How does a helical binder grip the flat face of a β-sheet, where greasy side chains lie among acids and arginines and there is little to wrap around? That is the problem posed by this site on a thioesterase domain-containing protein from Pseudorhodoferax. All structures and binding changes here are computed, and none has been checked by measurement.

The target: MSALATAVCDVPQGATSRSQAIALLDAALIQAALARNPAAQSVDVIDLHLGFVQPGGTGLQAEGQVTGGGRSVCFCEAELRDAAGQLVARAMATLRYRPSTSPGA

The starting binder: GVSMSEIEAEMRRLAEELFEPYAEEAIEYLEEDYDEEELESILKTAMEHVIRKIIWHYRAYGDTSGIEDIVKDTLINLLLN

This is the structural model for those sequences.
Amino acid sequence: MSALATAVCDVPQGATSRSQAIALLDAALIQAALARNPAAQSVDVIDLHLGFVQPGGTGLQAEGQVTGGGRSVCFCEAELRDAAGQLVARAMATLRYRPSTSPGA
Amino acid sequence: GVSMSEIEAEMRRLAEELFEPYAEEAIEYLEEDYDEEELESILKTAMEHVIRKIIWHYRAYGDTSGIEDIVKDTLINLLLN
């Protein structure tokens, strides 16, 4: 973090269910995008669309999947479910791959 | 009531109707950044991505008031990033 990034969100453990849902969904979207393109160093989220369906129970888990794109852009979605399988929230995102800086690039 | 499959079909029809003119406008800008094969893949799957956003919007809010904005924002974000 640069010294100018003082607006870093302070999201403590036990944050609101909304904050937790966002963090889990975000991670699932990024993981799905990176799994689809192993050569990419990282992805940037271009847009993120969130929907909250209902309160969930314990055991929240997000699953992401790539739904489209090209070599440099990725469309993803993710669903967050509790241990009972109840859909708690959804996310959809457009992501841009950043190329690897490894040798051979 | 109305089945989810019937709702999804109608939302797909609306999304397709709205998407084409905005995509046509965006193509001339996107051609400078993407080769033809990549652009075709991006645009085809952007339509499906938009359709899924629209269906989700309808399921969450029960209306269609934001659909055109969803279409425009998806394409604009490709242009700006």

The binder lays its second helix across the strands, with its third helix and neighboring loops alongside. It serves as the first running best.

What does Ala46Ser/His49Arg do in the middle of the second helix? The predicted effect is negative. Both original residues rest on the target's Phe75, and the histidine also meets Met92 and Ala93. The variant cannot be placed reliably, but added polarity may suit this nonpolar patch poorly.

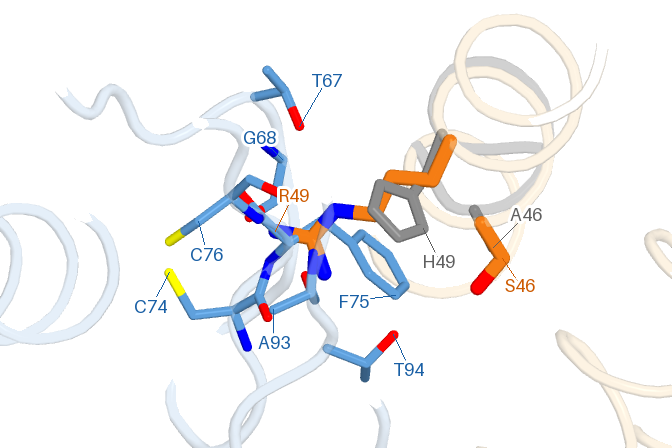
Ala46Ser/His49Arg laid onto the earlier pose near the target's Phe75 and Ala93, with old side chains gray, new ones orange and target residues blue. Each close-up shows one of several predicted models, with close polar atoms joined by dashes; the description keeps to bonds found in a majority of the models.

How about Ala46Glu/Trp56Met/Arg59Asp, along the same helix? It is predicted to weaken binding, and its position is uncertain. An acid might relieve the binder's Arg59 facing the target's Arg90, but the variant also charges the residue beside the target's Phe75 and gives up a tryptophan spanning His49 to Gly51, Arg90 and Met92.

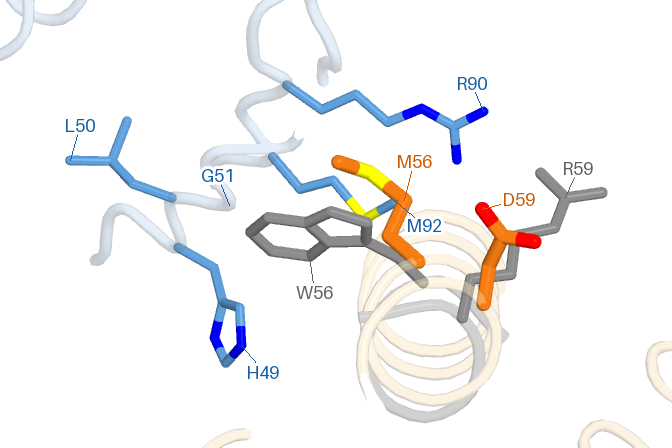
Trp56Met and Arg59Asp laid onto the earlier pose, by the target's His49, Arg90 and Met92.

What happens to two adjacent bases under Arg52Glu/Lys53Gly? This is expected to hurt. They formed salt bridges with the target's Glu77 and Asp47, respectively. No dependable complex emerges; plausibly acid now repels acid, while glycine loosens the helix.

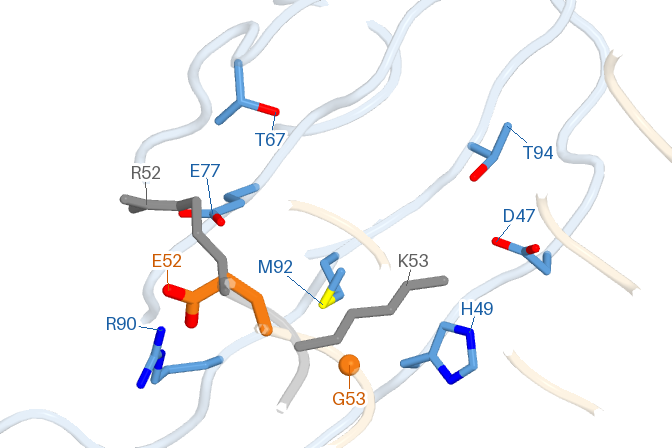
Arg52Glu/Lys53Gly near the target's Asp47, Glu77 and Met92.

And Lys53Ile alone? It is predicted to be damaging. The lysine touched the target's His49 and Met92 and paired with Asp47. This design may depend on that charge pair, though the new arrangement is too uncertain to tell.

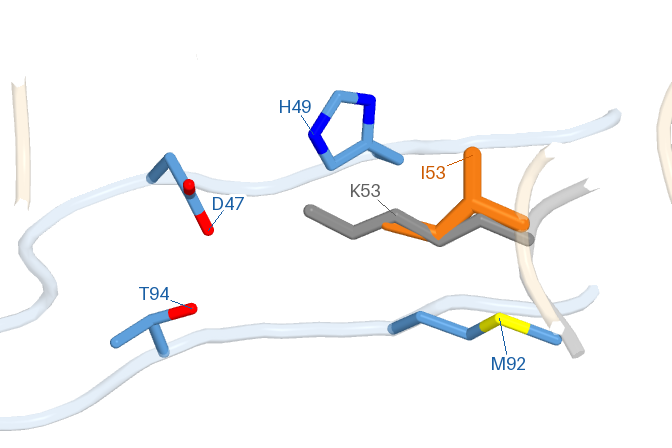
Lys53Ile beside the target's Asp47, His49 and Met92.

What of Arg52Gln/Asn81Leu, which reaches the binder's last residue? It is predicted to be tolerated, with no clear gain, so the running best stays. Gln52 keeps the target's Met92 but loses the Glu77 salt bridge. Leu81 trades the target's Ile46 for Val73 and Arg96, retaining a backbone hydrogen bond to Arg96. Losses and gains may cancel.

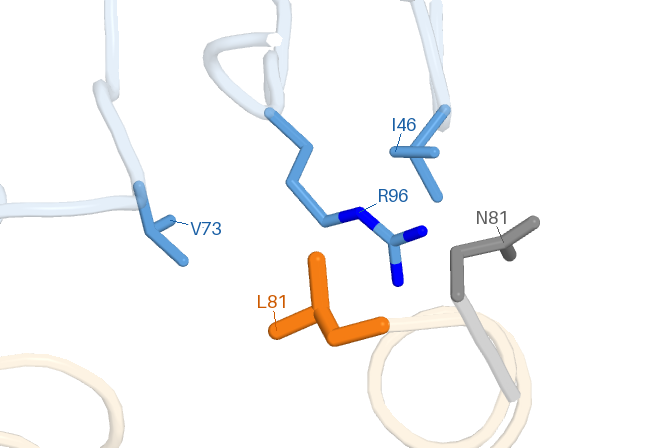
Asn81Leu among the target's Ile46, Val73 and Arg96.

How does Lys53Leu/Leu78Met fare, with one mutation on each contacting helix? The predicted effect is negative. Leucine cannot bridge to the target's Asp47, and methionine alters a contact with Val73 and Phi75. Without a trustworthy placement, neither can be singled out.

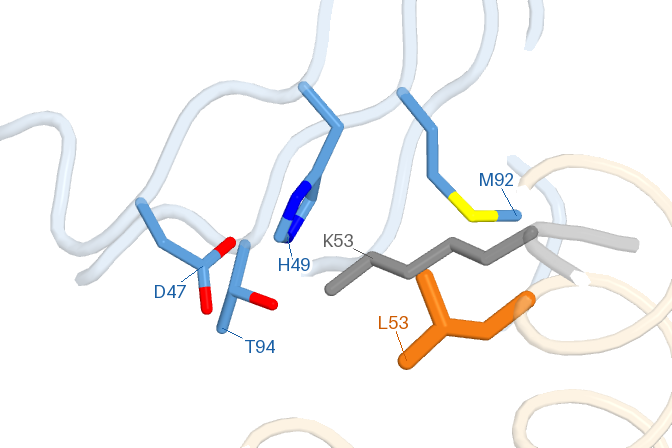
Lys53Leu near the target's Asp47, His49 and Met92.

Suppose the glutamine returns, in Arg52Gln/Ile70Gly? The pair is expected to hurt, and its docking is unresolved. The binder's Ile70 only grazed the target's His49. Since Arg52Gln was tolerated in other company, glycine may be destabilizing the third helix.

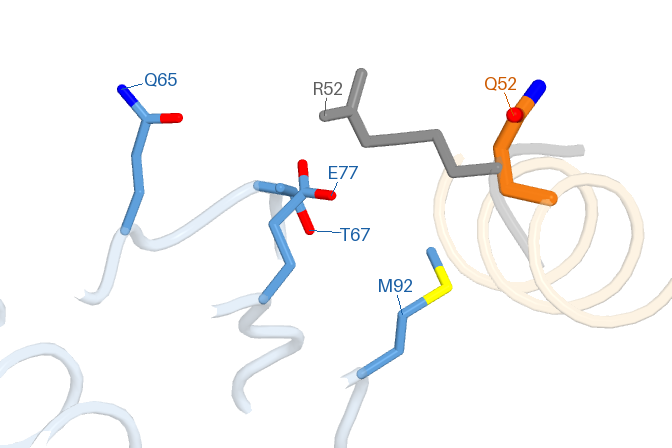
Arg52Gln near the target's Glu77 and Met92.

What do two lysines bring in His49Lys/Arg59Lys? They are predicted to weaken binding. The binder loses the ring that lay on the target's Phe75, Met92 and Ala93, and still carries a positive charge where it faced Arg90. That is a possible explanation only, as no convincing complex forms in the model.

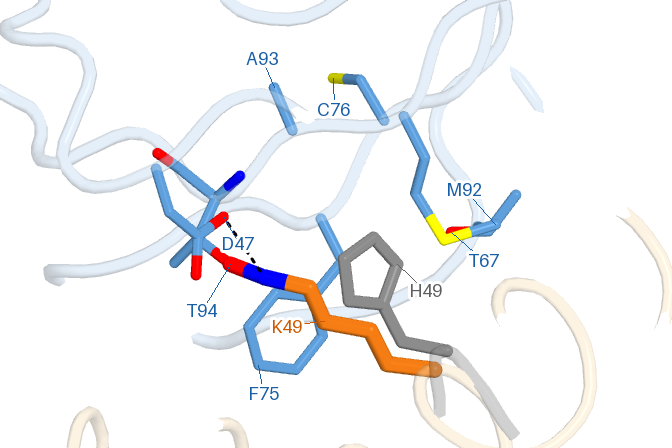
His49Lys near the target's Phe75, Met92 and Ala93.

How does an aromatic ring do, as Arg52Phe? It is predicted to be damaging, with no settled placement. Phenylalanine could cover the target's Met92 as arginine did, but offers Glu77 neither a charge nor a hydrogen bond, which may be the cost.

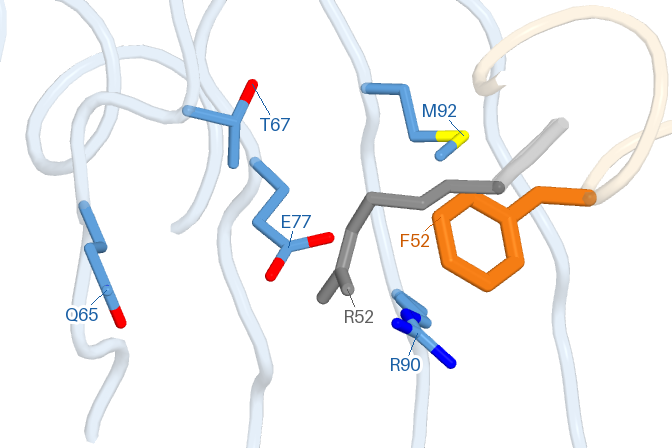
Arg52Phe by the target's Glu77, Arg90 and Met92.

What if the helix center is rebuilt as His49Ile/Arg52Tyr/Lys53Trp? This is expected to hurt. All three originals touched the target's Met92, and the two bases paired with Glu77 and Asp47. The new contacts are unknown; lost charges and added bulk are both suspects.

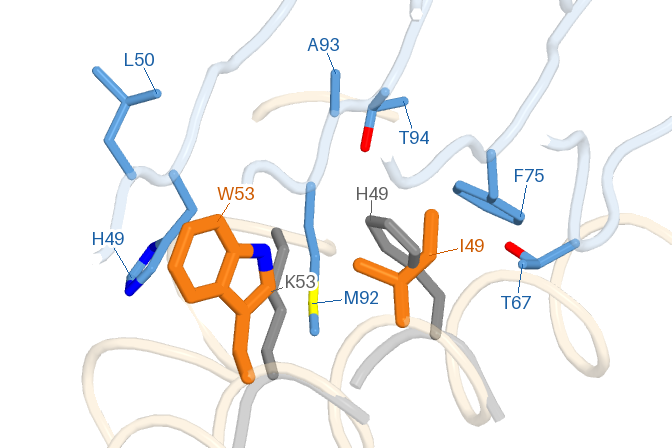
His49Ile and Lys53Trp laid onto the earlier pose, near the target's Phe75 and Met92.

What follows from Arg59Glu, late in the second helix? The predicted effect is positive, and the variant becomes the running best. Like charges facing each other give way to a salt bridge with the target's Arg90, the likely source of the gain. The earlier Arg59Asp may have been masked by its companions, or been too short.

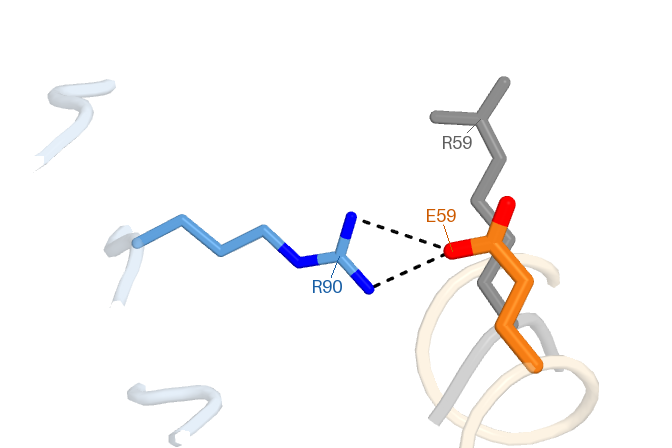
Arg59Glu and the target's Arg90.

How do two smaller side chains fare in Thr45Ser/Trp56Leu? They are predicted to be advantageous and are carried forward. Ser45 keeps the target's Gly68 and Phe75 and adds a hydrogen bond to the Gly69 backbone. Leu56 keeps the target's His49 and Arg90, exchanging Ala91 and Met92 for Gly51. The helix may sit more snugly, but the credit cannot be divided.

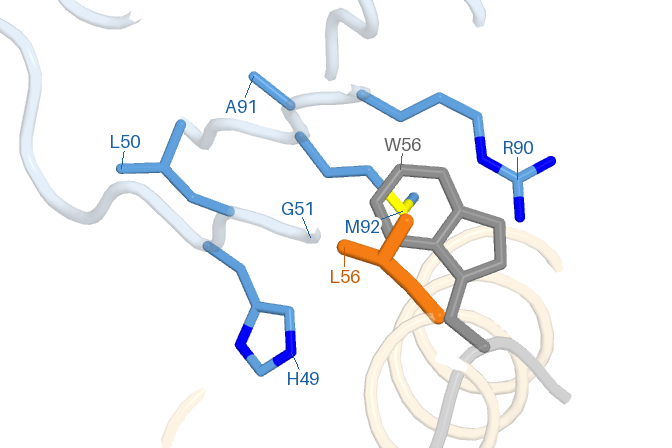
Trp56Leu near the target's His49, Gly51, Arg90 and Met92.

What does Arg52Lys/Lys53Ile do to this design? It is predicted to strengthen binding, and joins the running best. Lys52 preserves the salt bridge to the target's Glu77 and lies against Glu77 and Met92. Ile53 gives up Asp47 but covers the target's His49 as well as Met92. Lys53Ile alone was unfavorable in the starting design, so its effect apparently depends on Lys52 or the intervening mutations.

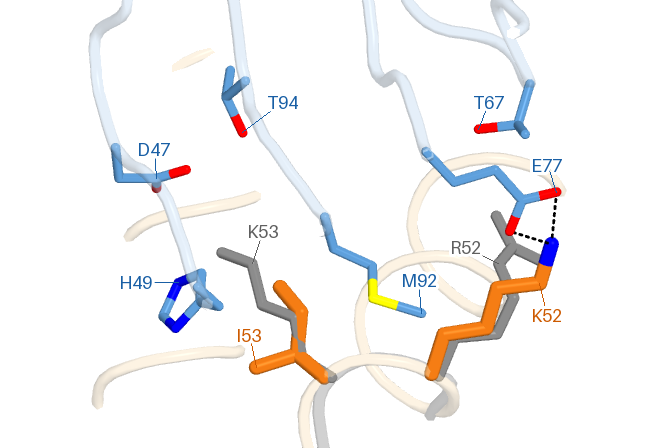
Arg52Lys/Lys53Ile with the target's Asp47, His49, Glu77 and Met92.

And if those neighbors become Ile53Val/Leu56Gln? The predicted effect is strongly negative. Val53 retains the target's His49 and Met92, while Gln56 hydrogen-bonds to Arg90 and the backbone from His49 to Gly51. Those bonds may not repay stripping water from an amide where leucine lay, although the smaller valine could contribute too.

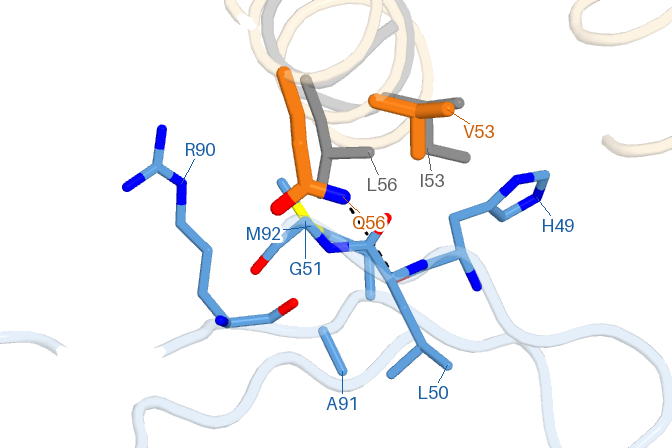
Ile53Val/Leu56Gln near the target's His49, Leu50, Gly51 and Arg90.

What comes of three aspartates, Pro21Asp/Glu37Asp/Glu38Asp? They are expected to help, and all enter the running best. Asp21, in the first helix, makes no lasting target contact, and Asp37 only brushes the target's Arg71. Asp38 exchanges a salt bridge with Arg71 for hydrogen bonds to Ser72 and the Arg71 and Ser72 backbone, while the binder's Asp35 takes over the bridge. The shorter acid may fit this loop better, though it is not tested alone.

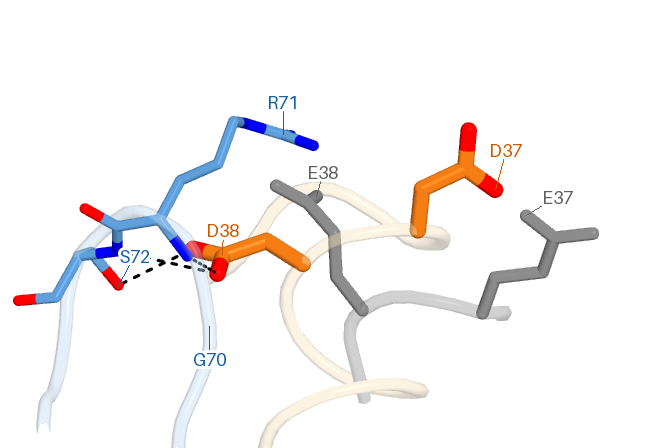
Glu37Asp and Glu38Asp at the target's Gly70, Arg71 and Ser72, with the old binder laid onto the new pose.

What about Glu8Ile/Ile76Thr/Leu78Ile, in the first and third helices? It is predicted to be tolerated but no better, and is not kept. Positions 8 and 76 stay clear of the target. Residue 78 shifts from the target's Val73 to Phe75 and keeps its backbone bond to Arg96, seemingly an even trade.

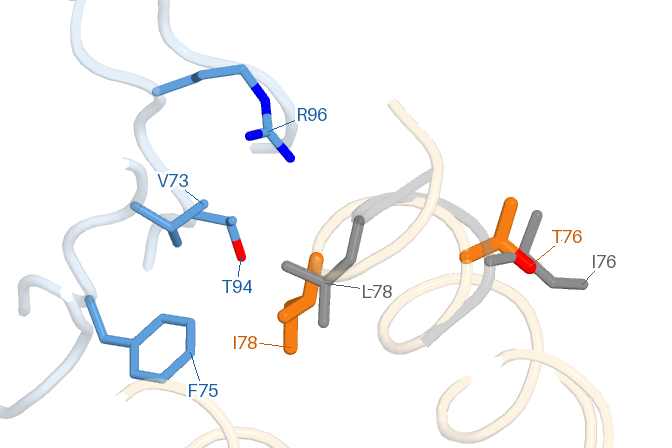
Ile76Thr and Leu78Ile near the target's Val73, Phe75 and Arg96.

How does Asp37Val/Thr74Tyr perform at two marginal positions? It is predicted to weaken binding greatly. Val37 leaves the target's Arg71. Tyr74 presses against Asp47, which threonine hardly reached, and hydrogen-bonds to Thr94, but the binder's Tyr34 loses Val73 and Arg96. The ring may crowd the interface; the contacts do not fully explain so large a drop.

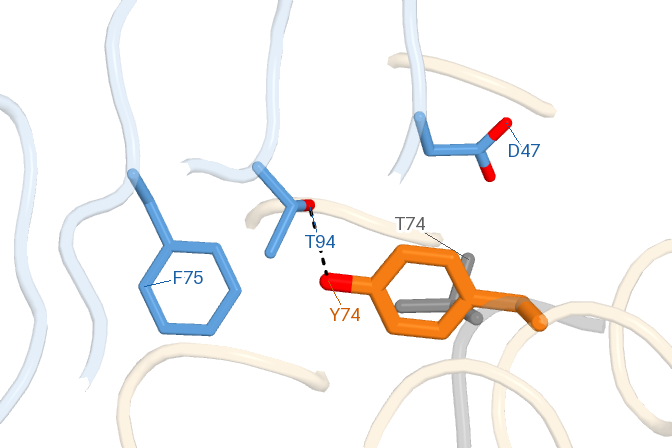
Thr74Tyr near the target's Asp47, Phe75 and Thr94.

What does Ile53Leu/Ala60Phe do along the second helix? It is predicted to be damaging. Residue 53 still meets the target's His49 and Met92, and residue 60 still meets Gly51. However, the binder's Leu56 loses Leu50 and Gly51, and its His49 loses a hydrogen bond to Thr94, perhaps because the new shapes lift the helix.

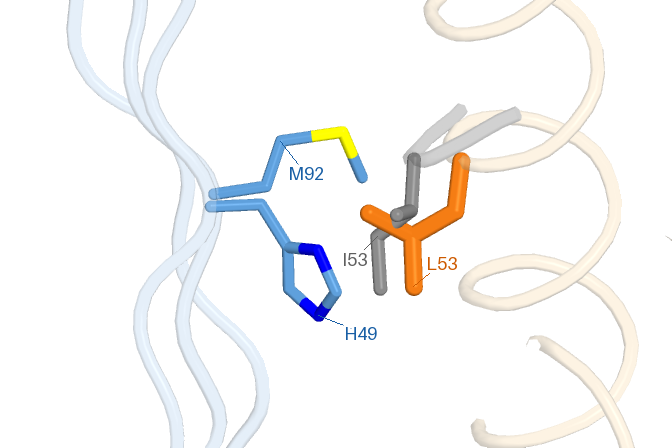
Ile53Leu beside the target's His49 and Met92.

The best design overall carries Pro21Asp/Glu37Asp/Glu38Asp/Thr45Ser/Arg52Lys/Lys53Ile/Trp56Leu/Arg59Glu. It is predicted to bind far better than the start, with a confidently modelled interface.

Its sequence: GVSMSEIEAEMRRLAEELFEDYAEEAIEYLEEDYDEDDLESILKSAMEHVIKIIILHYEAYGDTSGIEDIVKDTLINLLLN

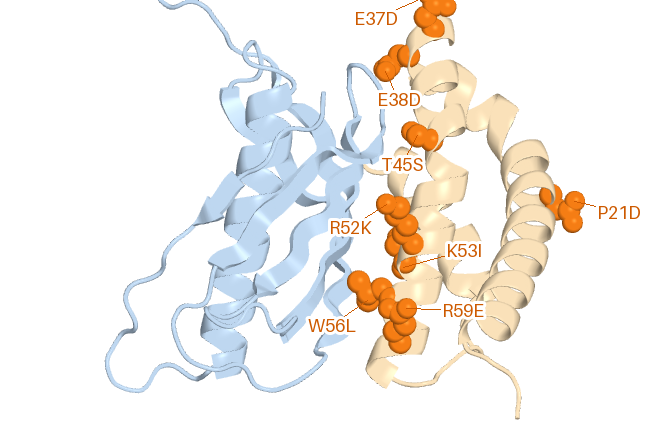
The final complex, target pale blue and binder pale orange, with side chains that differ from the start as orange spheres.

What, then, does this target want? The predictions favor compact side chains across the sheet: the binder's Ser45, Ala46 and His49 over the target's Phe75, and aliphatic Ile53 and Leu56 around the target's His49. Around them they favor complementary charges, with Glu59 opposite the target's Arg90 (the only gain isolated to one mutation), Lys52 opposite Glu77, and Asp35 and Asp38 at the Arg71 loop. The binder's Tyr34 and Leu78 hold the target's Val73 and Arg96, and its Asn77 meets Ile46 and Asp47.

The predictions disfavor a positive charge at binder position 59 and phenylalanine at 52. More tentatively, because these came in combinations, they warn against replacing Ala46 or His49, and against glutamine at 56, large rings at 60 or 74, and glycine within the helices. Extra hydrogen bonds alone do not guarantee better predicted binding.